A minibinder for Thermosipho melanesiensis adenylate kinase

The surface that this binder comes to cover on Thermosipho melanesiensis adenylate kinase is built mostly from helices and loops, with a few strand residues. It mixes aliphatic and aromatic side chains with charged ones, many of them arginines.

Target sequence: MNIVFLGPPGAGKGTYAKELKEILGIPHISTGDMFREEISAKSELGRKVEDILKRGELVPDDLTNVIVKERLSKPDCKKGFILDGYPRTVAQAKALDEILKKLGRELKFAIYFEVSEDVVVKRISNRRICKNCGKIYNLITLPPKINGKCDVCGGELYQREDDREEVVRRRYKVYMDNTYPVIEYYRKSNKLFTVDGSMDVDSVIKEVLNIIRR

The starting design is a helical minibinder of 67 residues: MEEFIDSLTKEELIFAASLAFGKTPFELPKEEAILLVNNMVDEFFKDEKKAEEMRKKFKEQYELKNQ

Structure prediction before any mutation:
């Protein structure tokens, strides 16, 4: 069960991965998890990454691919995995295919959690944040008891500049422009499966399980 | 750059390394880069004060690198 999760901000990928990890008995691997192992253990690869970052440089794709291959080679990935946040480009998607081929495996499912632009705008543009304590509210799904005031500390609530509707539409477009080629890559190879990310969590999980167990 | 890396917490360093997966935001036009990174910061950091710090740090680094 070798799975990639794709979806825009607000799609709920982390929630679905947490539940599916338990049901399927396979690890959920984020981009942060791949580096956490190397940097926290102060491995040779982790030290190379730190050195590159100290010089203000980018981590080269060859090094990134070694880190991905090492993570996926571990025994906990023997039954499969859920990748989240990688691949983000077609070049990375092709590199993943090569990594898996060298491991004697194949990607089975690229699951795209589709959420419309209008739904994302509604979810994000209604977010409010306490200036004092940082508690997050949503005017529709988790409103404060008193308009404009934090329930915890009484502080003033504000909207982030990049949560304004017009900015959120640009954030959605930026995600789609950078990720759509990956979606198309998997569609052309018949590995793409689309799930309506606007459904409730239980319905999304059932749909994913129907895809994986068919 | 050395002082920047030395000042990072472990989670901030892991996030900075995660920006290396694929073409980096530093190669994109400024607005596109900032918006893409803001999406990534929101996904990685649950504490809003920390997230705001990282969004500001990226913007500063973008301007230094693309002078």
């Amino acid at each position: 069960m070798n799975i990639v999760f794709l979806g825009p901000p607000g799609a709920g990928k982390g929630t679905y991965a947490k539940e599916l990890k338990e049901i399927l008995g396979i690890p959920h691997i984020s981009t942060g998890d791949m580096f956490r192992e190397e940097i926290s253990a102060k491995s040779e690869l982790g030290r190379k990454v730190e050195d590159i970052l100290k010089r203000g440089e980018l981590v080269p794709d060859d090094l990134t691919n070694v880190i991905v291959k090492e993570r996926l080679s571990k025994p906990d990935c023997k039954k499969g995995f859920i990748l989240d946040g990688y691949p983000r480009t077609v070049a990375q998607a092709k590199a993943l295919d090569e990594i898996l081929k060298k491991l004697g495996r194949e990607l089975k499912f690229a699951i795209y959690f589709e959420v419309s632009e209008d739904v994302v705008v509604k979810r994000i543009s209604n977010r409010r944040i306490c200036k004092n304590c940082g508690k997050i509210y949503n005017l529709i799904t988790l409103p404060p008891k008193i308009n404009g005031k934090c329930d915890v500390c009484g502080g003033e609530l504000y909207q982030r500049e990049d949560d304004r509707e017009e900015v959120v539409r640009r954030r959605y477009k930026v995600y789609m422009d950078n990720t759509y080629p990956v979606i198309e890559y998997y569609r052309k190879s018949n590995k793409l499966f689309t799930v309506d990310g606007s459904m409730d969590v239980d319905s999304v999980i059932k749909e994913v399980l129907n895809i994986i167990r068919r | 750059m050395e002082e920047f890396i030395d000042s990072l917490t472990k989670e901030e360093l892991i996030f900075a390394a995660s920006l290396a997966f694929g073409k980096t935001p530093f190669e994109l036009p400024k607005e596109e880069a900032i918006l893409l990174v803001n999406n990534m910061v929101d996904e990685f950091f649950k504490d809003e004060k920390k997230a705001e710090e990282m969004r500001k740090k990226f913007k500063e680094q973008y301007e230094l690198k693309n002078q």

Every structure and outcome described here is computed rather than measured. Each variant is made from the running best, initially the starting design, and is compared with it.

1. Lys65Met changes a lysine in the binder's fourth helix. The starting design has no reliable placement on the target, so the lysine has no assignable partners. Relative to the running best, the change makes an equivalent binder in the prediction. The placement remains uncertain, leaving no contacts to interpret, and Lys65 stays.

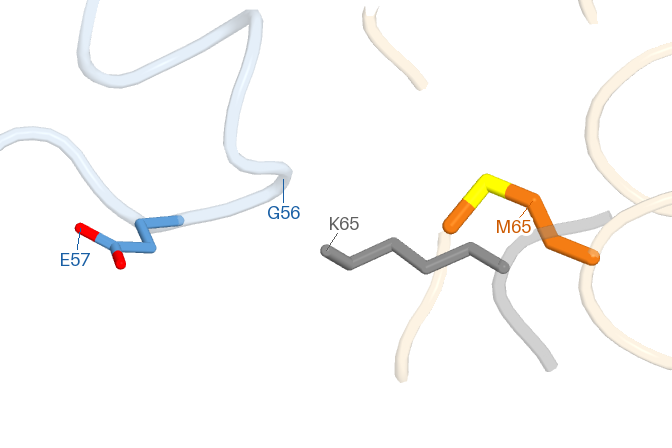
Lys65Met with target Gly56 and Glu57, showing the old side chain in gray, the new one in orange and the target's residues in blue. In every panel, a dashed line is a polar contact in that particular model; the text follows the consensus of the predictions, so the two can differ.

2. Lys10Glu reverses a charge in the second helix, again at a residue with no assignable partners. The computed call is better. The binder now takes a defined position, with Glu10 touching and hydrogen bonding to target Ser40. A carboxylate is a good acceptor for a serine hydroxyl, which may help locate the helix. The change is carried forward.

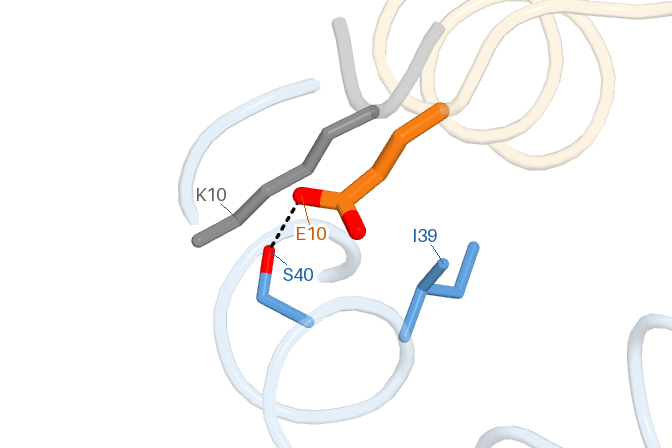
Lys10Glu with target Ile39 and Ser40.

3. Asp42Val replaces a third-helix aspartate that forms salt bridges with target Arg127, Arg160 and Arg171, while lying near the like charge of target Asp162. The variant is predicted to bind worse. The binder loses its defined position, probably because valine offers the arginine cluster no countercharge. Asp42 stays.

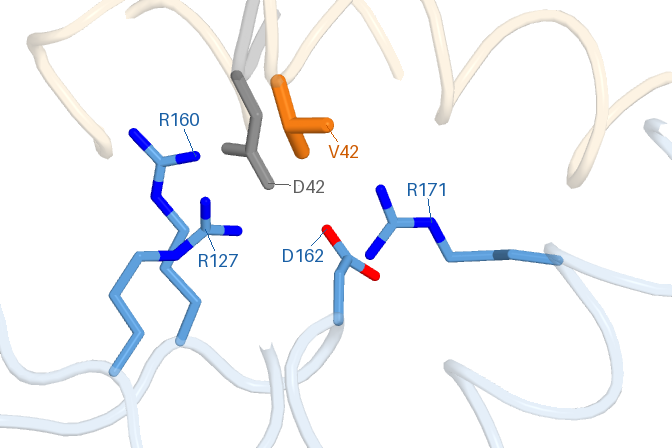
Asp42Val with target Arg127, Arg160, Asp162 and Arg171.

4. Gly22Leu adds a side chain in the second helix, where glycine only grazes target Leu58. The expectation is that this strengthens binding. Leu22 rests against target Thr31, Tyr86 and Arg88, and its backbone hydrogen bonds to target Gln92. Nearby contacts shift: binder Lys23 and Phe26 replace Thr24 against target Leu58, binder Leu28 reaches target Asn178, and binder Ser18 loses a backbone hydrogen bond to target Arg88. Leucine appears to fill space that glycine leaves empty, and it is kept.

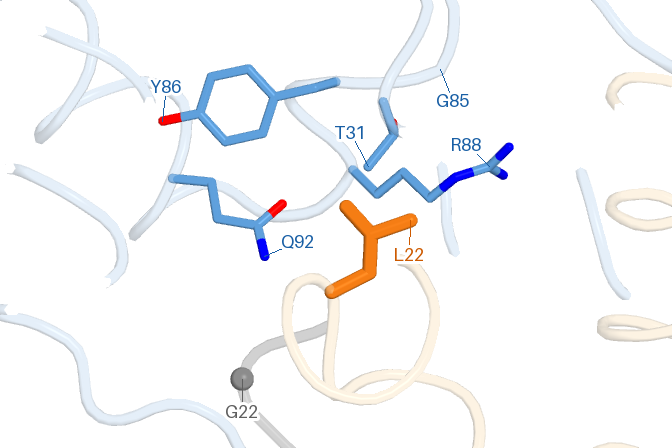
Gly22Leu, with the old binder laid onto the new pose, beside target Thr31, Tyr86, Arg88 and Gln92.

5. Leu22Phe/Leu35Asp alters both the leucine against target Thr31, Tyr86 and Arg88 and a third-helix leucine lying on target Arg170, Arg171 and Val174. Relative to the running best, the pair makes a poorer predicted binder. Phe22 retains only target Arg88, while Asp35 forms a salt bridge with target Arg170 and keeps Arg171 but loses Val174. Binder Glu2, Leu13 and Leu28 also lose contacts. The ring may fit badly, or the aspartate may supply too little nonpolar surface, but the effects cannot be separated. Neither change is kept.

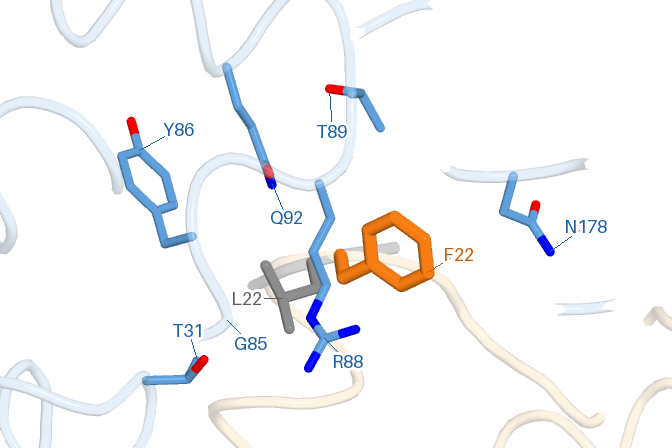
Leu22Phe with target Thr31, Tyr86, Arg88 and Gln92.

6. Glu31Phe replaces a third-helix glutamate in marginal contact with target Arg170. The computed call is far worse. The binder can no longer be placed reliably, which so slight a contact does not explain. An acid near the target's arginines may matter through longer-range attraction. Glu31 stays.

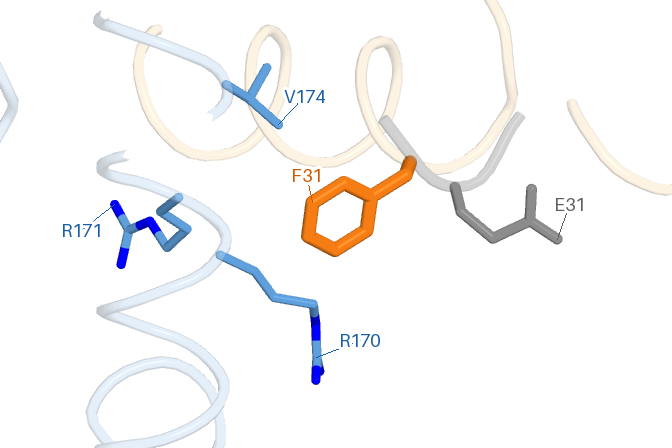
Glu31Phe with target Arg170, Arg171 and Val174.

7. Asn39Asp changes a third-helix asparagine that touches target Pro9 and hydrogen bonds to both the backbone and side chain of target Arg171. The variant is predicted to bind better. Asp39 keeps the proline contact and forms a salt bridge with that arginine. Binder Lys49 gains a hydrogen bond to the backbone of target Lys131, while binder Leu36 leaves target Val174. The likely benefit is a complementary charge with almost no alteration in shape. The change is carried forward.

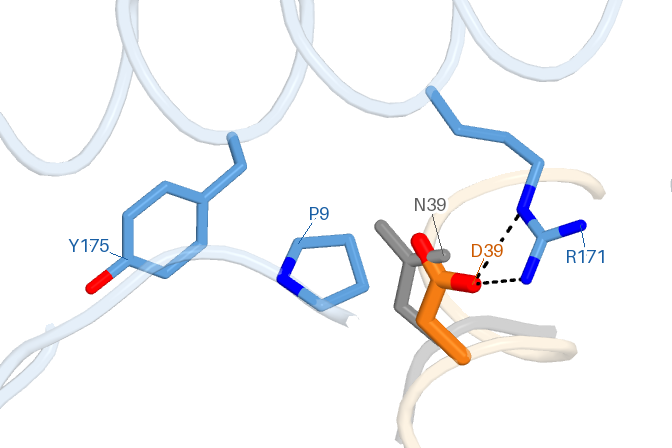
Asn39Asp with target Pro9, Arg171 and Tyr175.

8. Lys65Met is made in a design where the lysine just brushes target Gly56. The expectation is that binding is essentially unchanged. Methionine finds no persistent partner, so the position seems too peripheral in this design to matter. The running best stands.

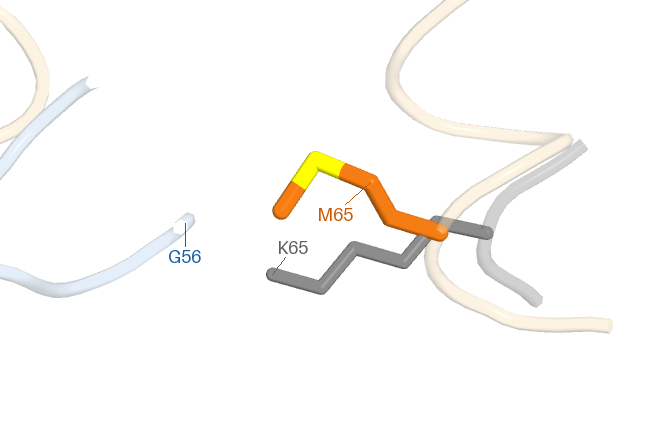
Lys65Met with target Gly56.

9. Ala17Met enlarges a second-helix alanine that sits against target Phe35. Relative to the running best, it gives a roughly equivalent binder in the model. Met17 keeps that contact and reaches target Ile39, Val49, Glu50 and Leu53. However, binder Glu10 shifts its packing from target Ser40 to Ile39, and binder Phe44 leaves target Gly32. These adjustments may offset the added surface. Ala17 stays.

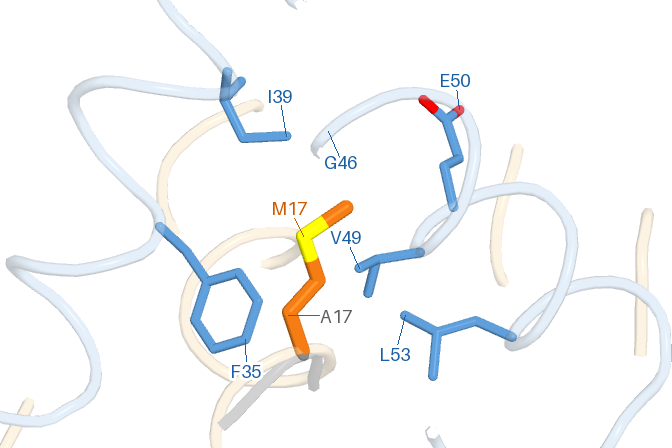
Ala17Met with target Phe35, Ile39, Val49, Glu50 and Leu53.

10. Met1Gln changes the binder's first residue, which lies against target Lys54 and Gly56. The computed call is no real difference. Glutamine keeps only the glycine contact, and the loss may cost little because chain ends tend to be mobile. Met1 stays.

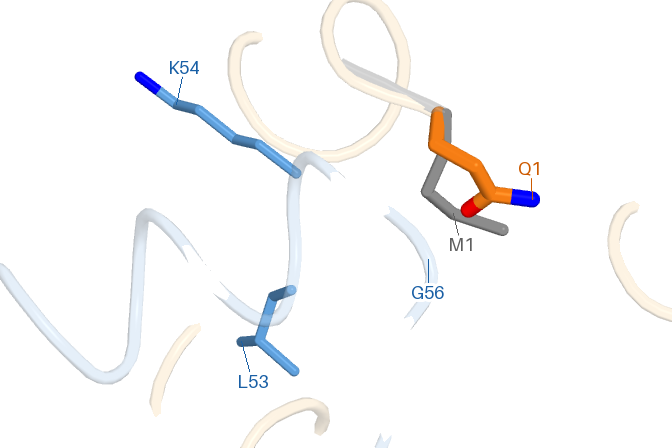
Met1Gln with target Leu53, Lys54 and Gly56.

11. Leu35Gln changes the leucine that now rests on target Arg170 and Arg171. The variant is predicted to bind far worse. Gln35 holds only target Arg171, and losses spread: binder Ala20 leaves target Leu58, binder Asp39 leaves target Pro9, and binder Glu43 loses its salt bridge with target Lys13. Arginine has a hydrocarbon stem beneath its charged tip, and leucine probably covers these stems better than a polar residue can, a reading consistent with variant 5. Leu35 stays.

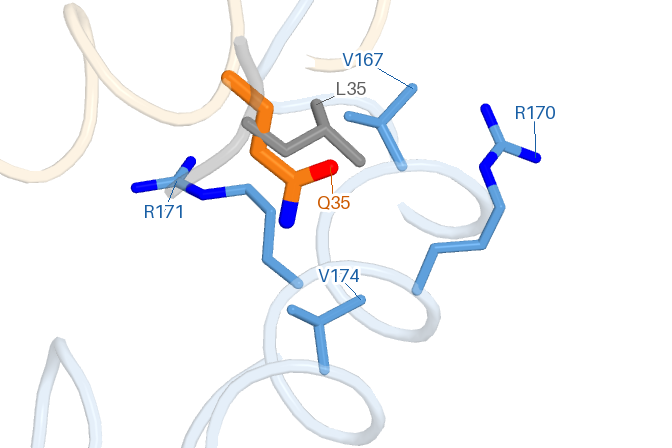
Leu35Gln with target Val167, Arg170, Arg171 and Val174.

12. Leu22Gly removes the side chain lying against target Thr31, Tyr86 and Arg88. The expectation is that this greatly weakens binding. Glycine only skims target Asp61 and Gln92. Binder Lys23 loses its bonds to target Val59 and Asp61, and binder Ala20 leaves target Leu58, although binder Leu36 regains target Val174. The side chain at position 22 thus seems to steady its neighbours as well as making contacts itself. Leu22 stays.

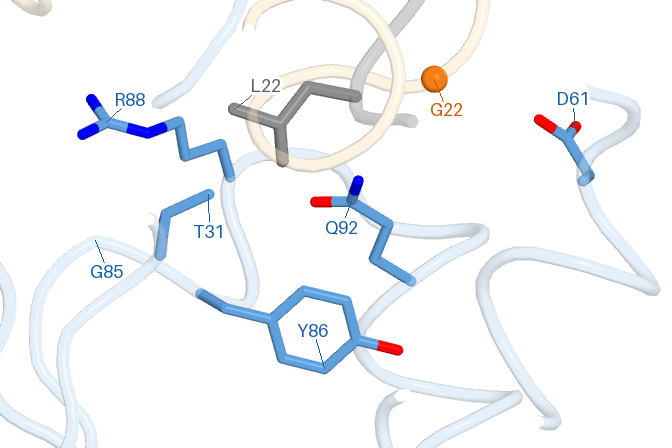
Leu22Gly with target Thr31, Asp61, Tyr86, Arg88 and Gln92.

13. Glu11Asp shortens a second-helix acid that forms a salt bridge with target Arg36. Relative to the running best, the modelled binder is about equivalent. Aspartate makes the same bridge, suggesting that either length serves. Glu11 stays.

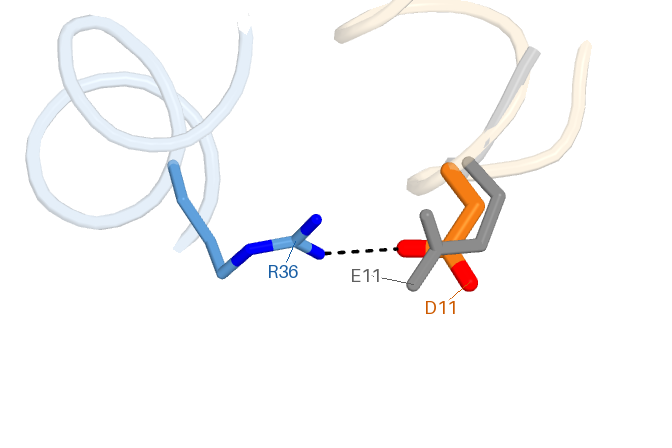
Glu11Asp with target Arg36.

14. Leu22Ile/Gln61Phe changes the leucine against target Thr31, Tyr86 and Arg88, together with a fourth-helix glutamine that has no lasting target contact. The computed call is better. Ile22 keeps the same partners and the backbone hydrogen bond to target Gln92, while Phe61 only grazes target Leu53. Binder Ser18 gains contact with target Phe35, and binder Lys65 settles against target Gly56 and Glu57. The second and fourth helices may sit more snugly, though neither change can be credited alone. Both are carried forward.

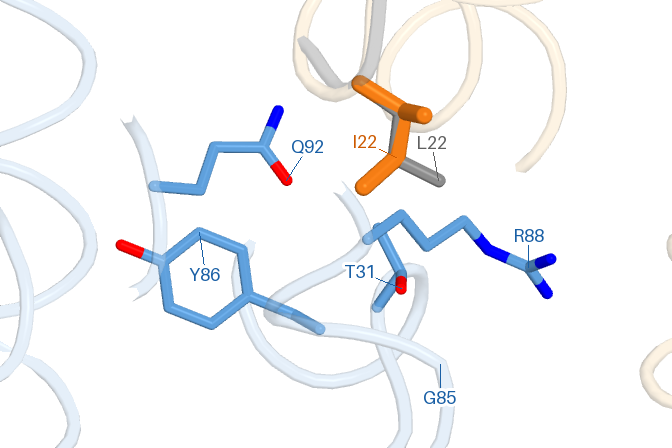
Leu22Ile with target Thr31, Tyr86, Arg88 and Gln92.

15. Ile14Lys/Ala20Trp alters two second-helix residues. Ile14 lies against target Gly32, Arg36 and Ile39, while Ala20 touches target Leu58 and shares a backbone-to-backbone hydrogen bond with target Val59. The variant is predicted to bind far worse. Lys14 hydrogen bonds to target Ser40, but loses Gly32 and brings positive charge beside Arg36. Trp20 spreads over target Leu53, Gly56, Glu57 and Leu58, exchanging the Val59 bond for one to the backbone of Glu57, a residue that binder Lys65 no longer contacts. Charge repulsion, crowding by the indole or both may be responsible. Neither change is kept.

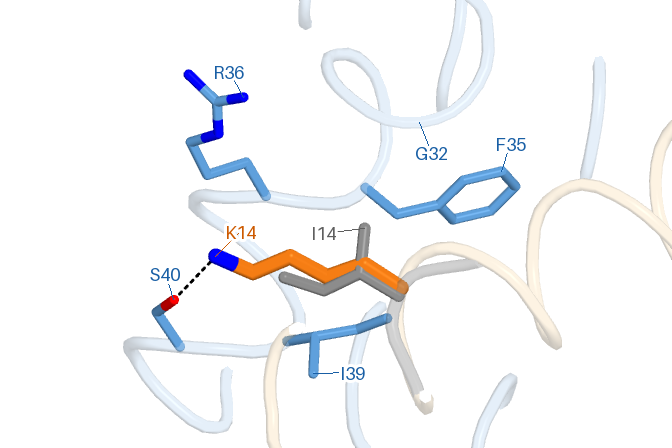
Ile14Lys with target Gly32, Arg36, Ile39 and Ser40.

16. Lys65Met is made with the lysine now lying along target Gly56, Glu57 and Leu58. The expectation is that this strengthens binding. Methionine touches the same residues, and binder Thr24 leaves target Asn178, so the contacts alone do not explain the gain. An uncharged side chain may be easier to bury once this position rests on the loop, which would fit its lack of effect in variants 1 and 8. The change is kept.

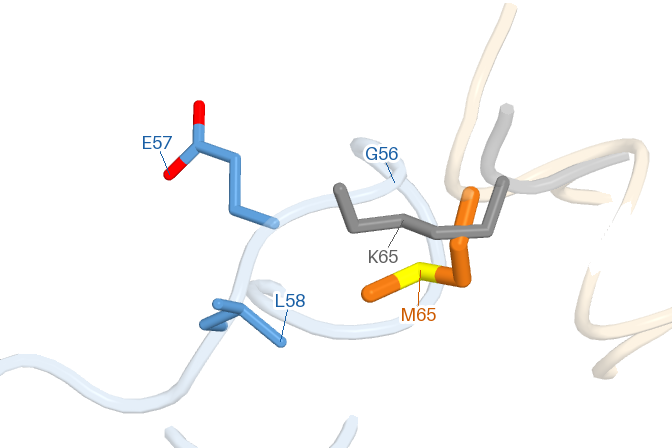
Lys65Met with target Gly56, Glu57 and Leu58.

The best design overall is variant 16, which carries Lys10Glu/Gly22Ile/Asn39Asp/Gln61Phe/Lys65Met and is predicted to bind far better than the starting design.

Final sequence: MEEFIDSLTEEELIFAASLAFIKTPFELPKEEAILLVNDMVDEFFKDEKKAEEMRKKFKEFYELMNQ

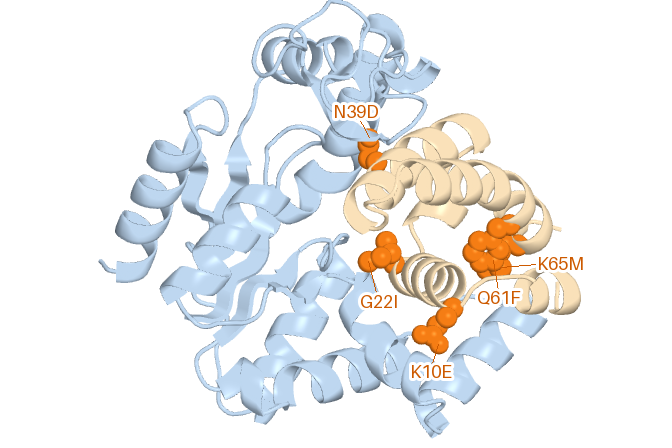
The final complex, with the target in pale blue, the binder in pale orange and the side chains that differ from the start as orange spheres.

The predictions favor a binder that combines nonpolar packing with well-placed acids. In the second helix, they favor a branched aliphatic residue at position 22 against target Thr31, Tyr86 and Arg88, and glutamate at position 10 beside target Ser40. Binder Phe21, never varied, occupies a broad patch that includes target Met34, Phe35 and Val68. In the third helix, they favor aspartates at positions 39 and 42 for the target's cluster of Arg127, Arg160 and Arg171, leucine at 35 along target Arg170 and Arg171, and retention of glutamate at 31. Methionine at binder position 65 is favored only once that position rests on the target's Gly56 to Leu58 loop.

The predictions disfavor glycine at binder position 22, a polar residue at 35, and nonpolar replacements for the acids at 31 and 42. Lysine at 14 with tryptophan at 20 is disfavored as a pair. The changes tried at positions 1, 11 and 17 are tolerated without predicted benefit, even where a larger side chain touches more of the target.